User: What chemical problem does this site on serine acetyltransferase, from the Terrabacteria group, pose for a binder?

Advisor: The site is mostly helical and mixes leucine, isoleucine and phenylalanine with lysine and arginine. A binder has to cover the greasy surface without stranding charged or polar groups away from water. All structures and outcomes here are computed, and none has been measured in an experiment.

User: The starting binder is a helical protein of 93 residues, and I will call the best design at each point the parent sequence.

Target: MEFRLFIHVIRQDYYCRFQVSPTMLKMIKAYSLDLNFRVVVRFRLQQLFFGLKIARKIGFLIALKIRNGSIKKYGIEIGMNSKIGTGLNIHHVNGIVIGDFARIGRNFNVYQHVTVGSKDKEYPQIGDNVRVFPGTIILGGITIGNNVTIGANSVVMKNVESNLTVAGTPAVEIKKRNKG

Starting binder: MRRLFRNFDDSPNGLLYFLLELSHPDPDFREDMRPFAKYVRKLTEEELRALFLDMAESFVKHSGDEEAAAALAGLTDDELEEGVEAFKRYFRN

Structure prediction before any mutation:
């Protein structure tokens, strides 16, 4: 698995969205036909170029062009200093803003009109397997644990422990049906 | 074109092939990449080698993937030279 590094990340993003292992052809097709997958690939490329050290100036220019193009064309803004683990799945691209120093784990599932932003220059740290429903705003230097679900149109400004479902303005824990 | 796709999965130059193939369905991406192509065309072989490693290191850093890190650490000289030749083939001619 020598030089499949970038492709490995994209394969995980693909798998998270489509639930099947991709080929290269399938990934190119998805990029062509599924704009929600396209913007994930564009984010991975943005971060690749932003991280160049030897070719820093041209890397920064390319990363900025990709970022600004994604804002202009698809209505999604993800900060170049953000870090998002593999399995990023954007269900609907419009109106997503993820701030410049957000830290997000694996298998992040996000819907339209979600903001992950700063408060007092501090950004959220979000764990693995988090699902964020439409219109939710997550602000400040808070920690959101693993396996958290955040209901639609919520305002999250306090820490959320792992394995909870929260919703509302302000967001509070809500009860789910018991698993059996 | 399908033959090139299959080579991406198993080749050190798979990233470059992937970038080129994205240009067909995404003209905005193709336009954004033009300054990079122009930059690459001016590089010596030593500089291309350094750029290839820089891209691989950036990818590993931003992925947080231990398997990717191990693959980079195991990079052979033949694989590096294959990557450099891919840069020359697709960006300088």
């Amino acid at each position: 698995m020598e030089f499949r590094l970038f492709i490995h990340v994209i394969r995980q993003d693909y798998y998270c969205r489509f639930q099947v292992s991709p080929t290269m052809l399938k990934m190119i097709k998805a990029y062509s036909l599924d704009l929600n997958f396209r913007v994930v690939v564009r984010f991975r490329l943005q971060q690749l170029f932003f991280g160049l050290k030897i070719a820093r100036k041209i890397g920064f220019l390319i990363a900025l062009k990709i970022r600004n193009g994604s804002i202009k064309k698809y209505g999604i803004e993800i900060g170049m200093n953000s870090k998002i683990g593999t399995g990023l799945n954007i269900h609907h691209v419009n109106g997503i803003v993820i701030g410049d120093f957000a830290r997000i784990g694996r298998n992040f599932n996000v819907y339209q009109h979600v903001t992950v932003g700063s408060k007092d220059k501090e950004y959220p740290q979000i764990g693995d397997n988090v699902r964020v429903f439409p219109g939710t705003i997550i602000l400040g230097g808070i920690t959101i644990g693993n396996n958290v679900t955040i209901g639609a149109n919520s305002v999250v400004m306090k820490n959320v422990e792992s394995n909870l479902t929260v919703a509302g303005t302000p967001a509070v824990e809500i009860k789910k049906r018991n698993k059996g | 074109m399908r033959r090139l796709f299959r080579n991406f999965d198993d080749s050190p130059n798979g990233l470059l092939y992937f970038l080129l193939e994205l240009s067909h369905p995404d003209p905005d991406f193709r336009e954004d990449m033009r300054p990079f192509a122009k930059y690459v065309r001016k590089l010596t072989e030593e500089e291309l080698r350094a750029l290839f490693l820089d891209m691989a290191e950036s990818f590993v850093k931003h992925s947080g993937d231990e398997e990717a890190a191990a693959a980079l650490a195991g990079l052979t000289d033949d694989e590096l030279e294959e990557g450099v030749e891919a840069f020359k083939r697709y960006f300088r001619n």

What happens in a trial of the binder replacements Phe36→Tyr, Ala68→Gly, Ala71→Val and Leu72→Tyr?

Advisor: The variant ranks worse. In the parent sequence, Phe36 of helix 3 lies against target Phe49 and Ile62, while the other three, in helix 5, sit on or near target Leu5. The variant cannot be placed reliably, so its contacts are unknown and no single replacement can be blamed.

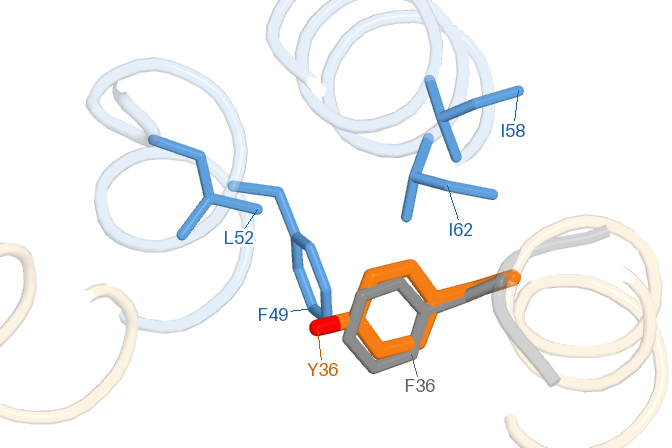
Phe36→Tyr beside target Phe49, Leu52, Ile58 and Ile62, with the old side chain gray, the new one orange and target residues blue. Throughout, dashed lines are the polar contacts of just the one model drawn; the text counts only contacts that most of the models share.

User: And Phe36→Tyr alone?

Advisor: It is predicted to weaken binding. The ring still meets target Phe49 and Ile62 and now reaches Ile58, while binder Pro25 loses target Tyr31. A plausible reason is that the hydroxyl gives up water and finds no partner among these hydrocarbons.

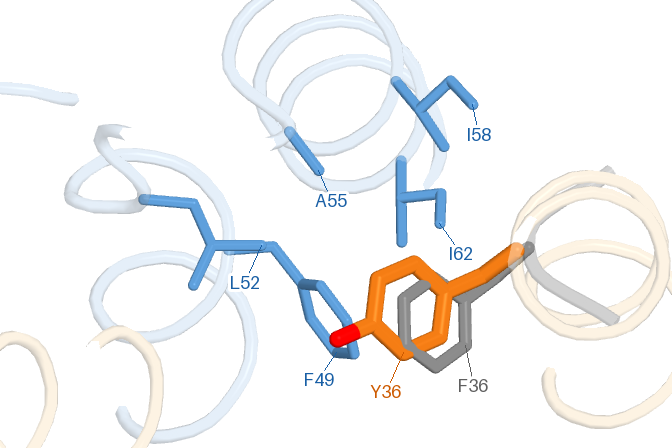
Phe36→Tyr with target Phe49, Ile58 and Ile62.

User: What about Phe5→Met, Phe18→Ser, Ala50→Phe and Val60→Trp?

Advisor: The calculation disfavors them. Phe18 in helix 2 originally covers target Phe6, Ile7, Ile10, Met24, Ile28 and Val41, whereas the other positions only graze the target. Serine could hardly fill that space, but the two new bulky rings might also interfere, and no dependable model of the complex emerges to decide.

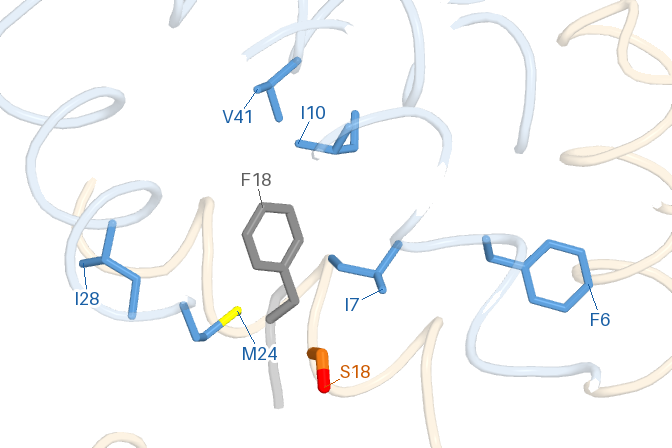
Phe18→Ser among target Phe6, Ile7, Ile10, Met24, Ile28 and Val41.

User: How do Glu21→Pro, Asp26→Tyr, Ala68→Gln and Leu72→Phe fare?

Advisor: They rank far worse, and the binder's placement becomes uncertain. In the parent sequence, loop residue Asp26 hydrogen-bonds to target Tyr31 and forms a salt bridge with Arg42, which tyrosine cannot do. Proline may also distort helix 2 where Glu21 meets target Ile28. These possible causes cannot be separated.

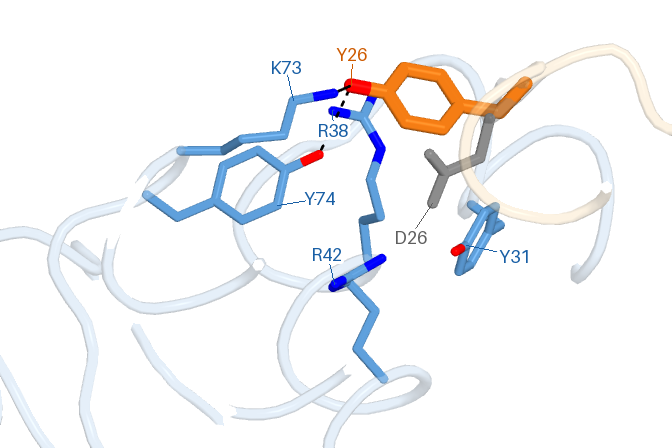
Asp26→Tyr near target Tyr31, Arg38 and Arg42.

User: Suppose the trial is Leu15→Phe, Tyr39→Asp, Phe59→Ser and Asp65→Glu.

Advisor: Predicted binding weakens greatly, with no trustworthy arrangement of the pair. Before the change, Tyr39 rests on target Ala55 and Ile58, and Phe59 on target Leu5, Phe6, Val9 and Leu48. Small polar groups probably suit those surfaces poorly, although Leu15, against target Phe6 and Leu48, and Asp65, hydrogen-bonded to target His8, change too.

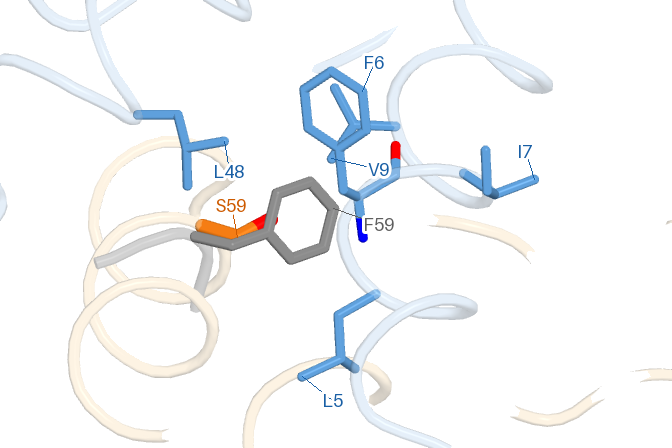
Phe59→Ser beside target Leu5, Phe6, Val9 and Leu48.

User: What of Phe5→Ile, Glu21→Gln, Leu51→Val and Asp54→Phe?

Advisor: This set underperforms badly in silico. Asp54 in helix 4 originally hydrogen-bonds to the backbone of target Lys53, Ile54 and Ala55. A carboxylate suits a loop's exposed amide groups, and a phenyl ring cannot replace those bonds. That remains a suspicion, since the replacements come together and the resulting complex is poorly defined.

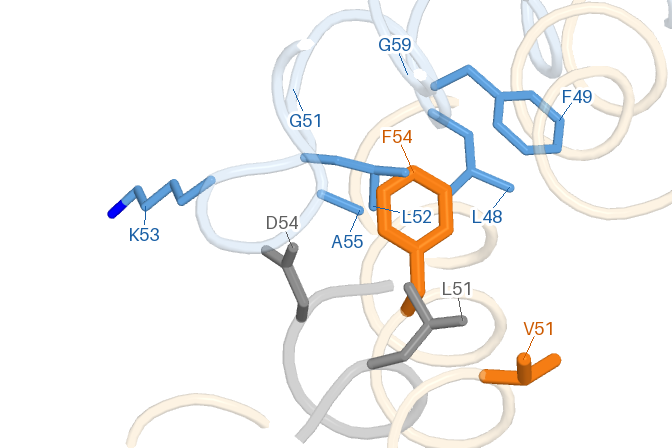
Asp54→Phe and Leu51→Val, laid onto the earlier design's pose, near target Leu52, Lys53 and Ala55.

User: What does Phe36→Gln do?

Advisor: It is strongly disfavored by the calculation. The ring against target Phe49 and Ile62 gives way to a flexible amide, and no convincing binding mode remains. Together with the tyrosine result, this suggests that the position needs a wholly nonpolar side chain.

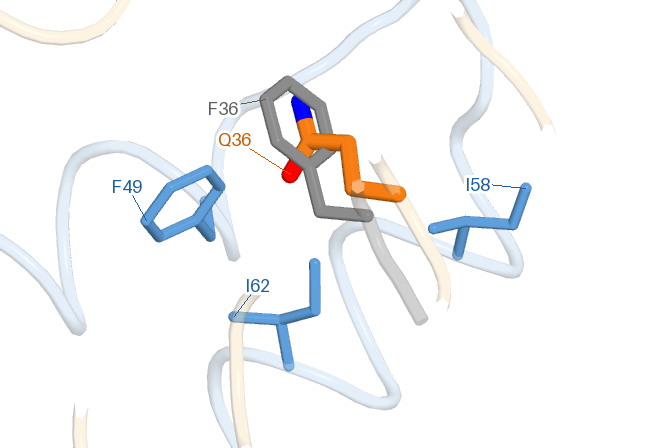
Phe36→Gln facing target Phe49, Ile58 and Ile62.

User: And Phe52→Tyr?

Advisor: The ranking is essentially unchanged, so the parent sequence stays. Either ring in helix 4 touches target Phe3. Elsewhere, binder Phe36 gains target Ile58, and binder Asp65 loses its hydrogen bond to target His8. Perhaps this hydroxyl can stay in water.

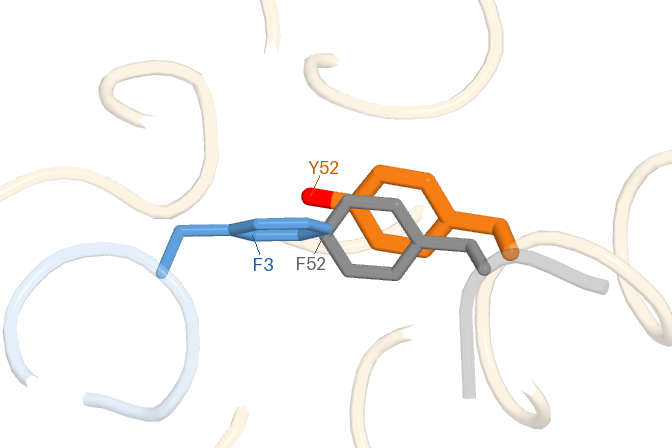
Phe52→Tyr next to target Phe3.

User: What comes of Asp9→Glu, Asp10→Asn, Asp32→Glu and Ala56→Leu?

Advisor: They are predicted to strengthen binding, and the variant becomes the parent sequence. Position 9 trades a salt bridge with target Arg11 for contact with Thr23 and a hydrogen bond to the Met24 backbone. Position 10 gives up its salt bridge with target Arg4. Glu32 keeps target Lys65, adds Ile66 and forms a salt bridge with Arg42. Leu56 reaches target Phe6, where alanine has no lasting contact. Longer reach may be the common advantage, but this trial cannot divide the credit.

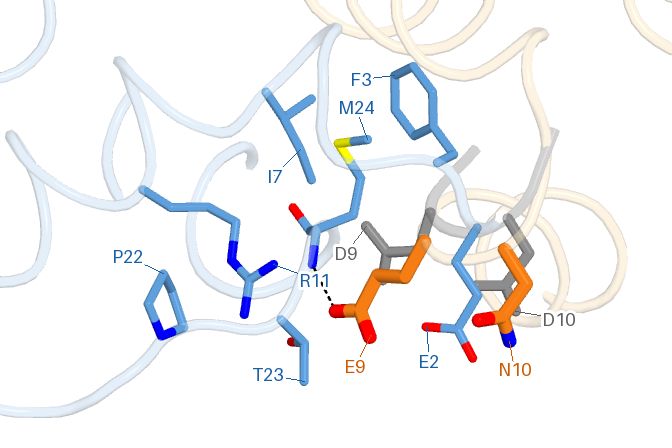
Asp9→Glu and Asp10→Asn near target Glu2, Phe3, Arg11, Thr23 and Met24.

User: How does Phe18→Ile compare with that?

Advisor: It ranks about level and is not kept. Phenylalanine here spans target Ile10, Met24, Met27, Ile28 and Val41, while isoleucine retains only Met24. However, binder Leu19 picks up target Ile10, and binder Leu22 picks up target Met27 and Ile28, so neighboring leucines may compensate.

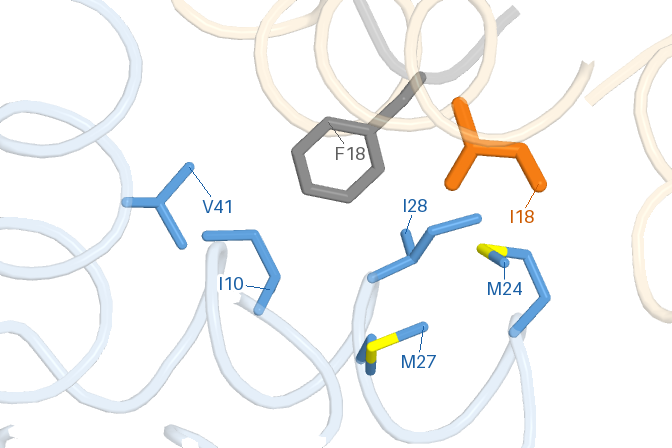
Phe18→Ile among target Ile10, Met24, Met27, Ile28 and Val41.

User: What about Gly14→His, Glu21→Trp, Met33→Ile and Leu56→Glu?

Advisor: The combination underperforms in silico. His14 gains target Ile7, while positions 21 and 33 keep target Ile28 and Phe49, respectively. Position 56 moves from target Phe6 to Glu2, exchanging a hydrophobic contact for a like-charged neighbor. That could be costly, as could binder Leu19 losing target Leu45, but neither effect is isolated.

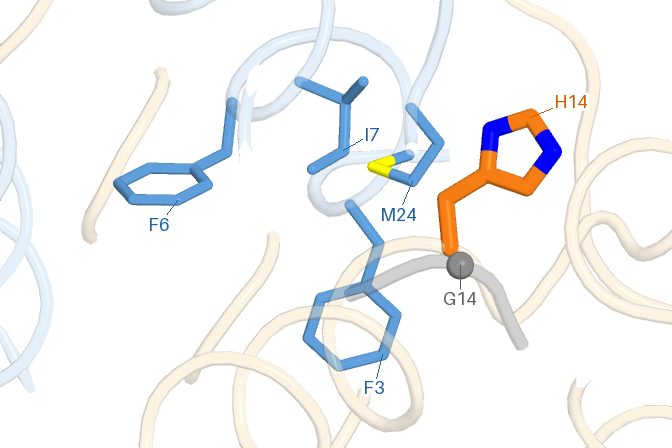
Gly14→His near target Phe3, Phe6, Ile7 and Met24.

User: And Phe5→Leu?

Advisor: The calculation favors it, and it joins the parent sequence. In helix 1, phenylalanine touches target Met24 and Leu25, whereas leucine touches only Leu25. Binder Leu15 and Ser63 also lose target Leu48 and Val9, respectively. The contacts do not explain the gain.

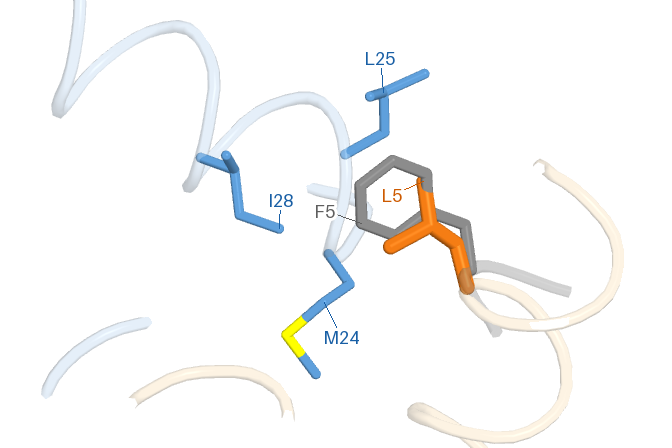
Phe5→Leu beside target Met24, Leu25 and Ile28.

User: What follows from Arg2→Leu, Phe29→Ile, Met33→Leu and Ala70→Glu?

Advisor: The design ranks far worse. Position 29 keeps target Leu45 and adds Ile66, position 33 keeps target Phe49, and neither Leu2 nor Glu70 holds a persistent contact. Binder Phe59 loses target Leu48, but such modest shifts do not account for so large a drop.

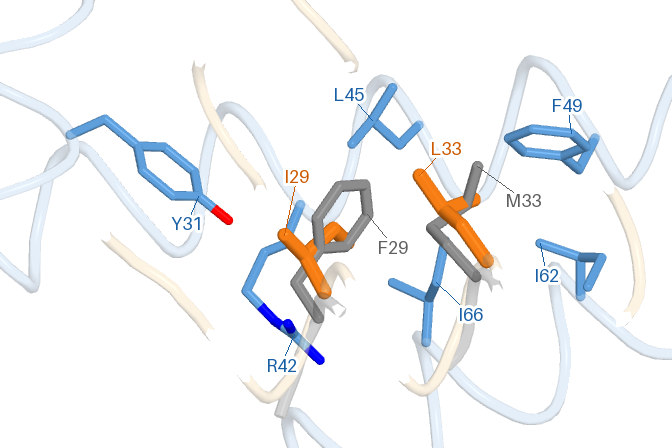
Phe29→Ile and Met33→Leu with target Leu45, Phe49 and Ile66.

User: And Leu5→Ile, Phe8→Tyr, Ser58→Thr and Ser63→Ala?

Advisor: Binding is predicted to weaken sharply. Position 5 shifts from target Leu25 to Met24, while positions 8 and 63 stay marginal. Position 58 moves its hydrogen bond from the backbone of target Leu48 to that of Gly51, and binder Asp54 loses its bond to target Ala55. Threonine's extra methyl may unsettle this close approach, though the other replacements could contribute.

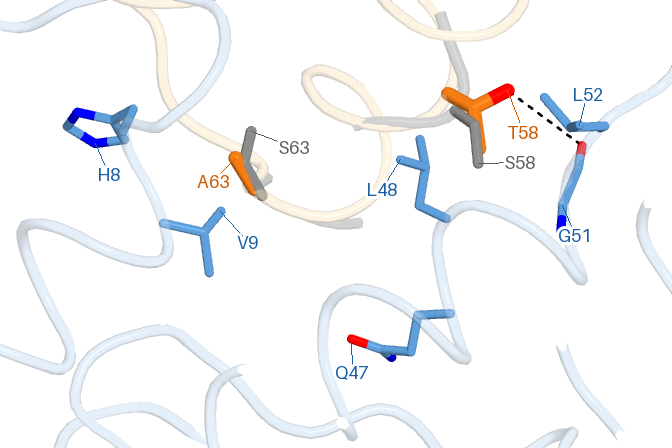
Ser58→Thr and Ser63→Ala near target His8, Val9, Leu48 and Gly51.

User: How about Leu5→Ala, Tyr39→Leu, Phe59→Ala and His62→Asn?

Advisor: Predicted binding hardly changes, and the parent sequence stands. Ala5 still meets target Leu25, and Leu39 keeps target Ile58 but not Ala55. Ala59 gives up the ring's hold on target Ile10 and Leu48, while Asn62 adds a hydrogen bond to the backbone of target Gln47. That bond may offset the lost bulk, or these large side chains may be dispensable.

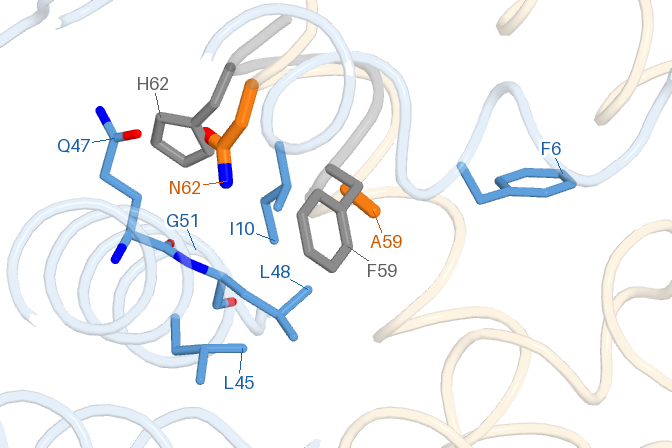
Phe59→Ala and His62→Asn near target Ile10, Gln47 and Leu48.

User: What does Leu15→Tyr do?

Advisor: It underperforms by a wide margin in silico. Leucine in helix 2 only brushes target Ile7, while tyrosine presses against Phe6 and Ile7, and binder Leu5 loses target Leu25. A larger ring with a polar tip may crowd this hydrophobic spot, so added contact need not mean a better fit.

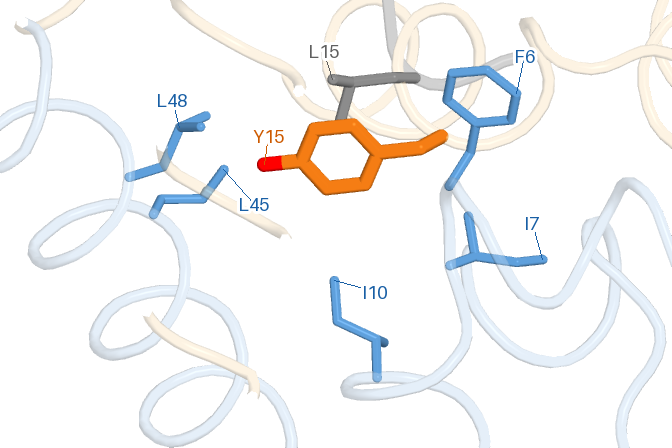
Leu15→Tyr with target Phe6, Ile7 and Leu48.

User: And Glu32→Asp?

Advisor: The calculation strongly disfavors it. Aspartate in helix 3 keeps target Lys65 but loses Ile66 and the salt bridge with Arg42. The charge is identical, so the side chain is probably just too short. This supports a role for Glu32 in the earlier combined gain.

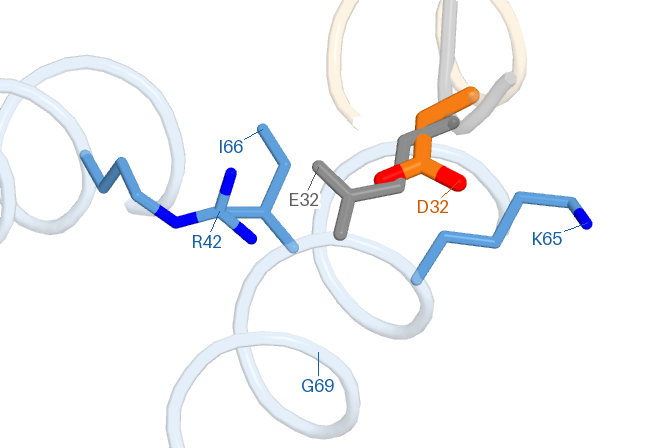
Glu32→Asp near target Arg42, Lys65 and Ile66.

User: What happens with Phe8→Tyr, Pro25→Ile, Met33→Leu and Lys61→Arg?

Advisor: The variant ranks better and is carried forward. Ile25 keeps target Ser32 and adds Tyr31, though the backbone hydrogen bond to Arg38 goes. Unlike lysine, Arg61 hydrogen-bonds to the backbone of target Gly51 and lies along Lys53, despite their like charges. Tyr8 stays peripheral, Leu33 keeps target Phe49, and binder Asp26 loses its salt bridge with target Arg42. Ile25 and Arg61 are plausible but unproven contributors. Tyr8 and Leu33 each appear in a disfavored set as well, showing how little a group's outcome says about one member.

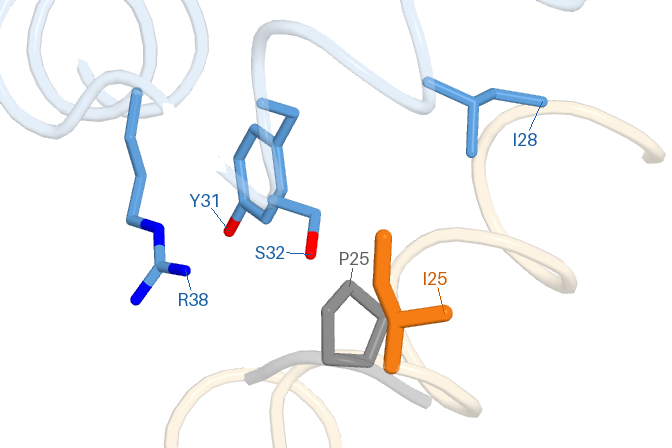
Pro25→Ile beside target Tyr31, Ser32 and Arg38.

User: Which design is best overall?

Advisor: That one ranks far better than the start and has a confidently predicted interface. It carries Phe5→Leu, Phe8→Tyr, Asp9→Glu, Asp10→Asn, Pro25→Ile, Asp32→Glu, Met33→Leu, Ala56→Leu and Lys61→Arg.

Final binder: MRRLLRNYENSPNGLLYFLLELSHIDPDFREELRPFAKYVRKLTEEELRALFLDMLESFVRHSGDEEAAAALAGLTDDELEEGVEAFKRYFRN

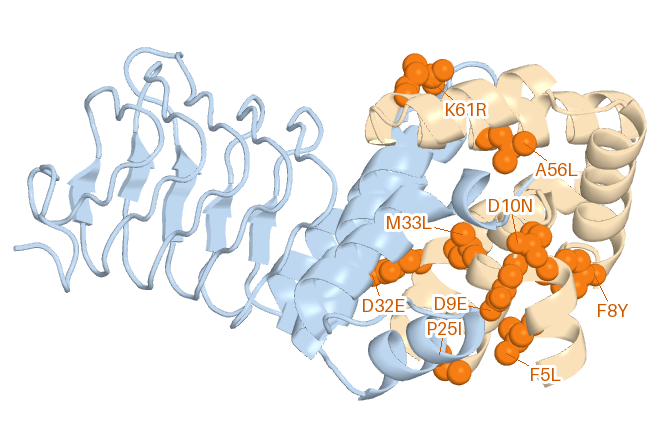
The whole final complex, with the target pale blue, the binder pale orange and side chains that differ from the start as orange spheres.

User: So what does this target want from a binder?

Advisor: The predictions favor a nonpolar face on helices 2 to 4, with polar groups that reach specific partners. Single replacements give the clearest evidence, favoring phenylalanine at binder position 36 against target Phe49 and Ile62, leucine over tyrosine at 15 near target Ile7, glutamate at 32 to reach target Arg42, and leucine over phenylalanine at 5 beside target Leu25.

Less directly, they favor keeping binder Asp54 and Ser58 for hydrogen bonds to the target backbone, Asp26 by target Tyr31 and Leu56 on target Phe6. Binder Phe18 and Phe59 cover much hydrophobic surface, yet smaller nonpolar residues can be tolerated there, at 59 only shown alongside other replacements. What the calculations disfavor is a polar group at 36, a bulky polar ring at 15 and a shortened acid at 32.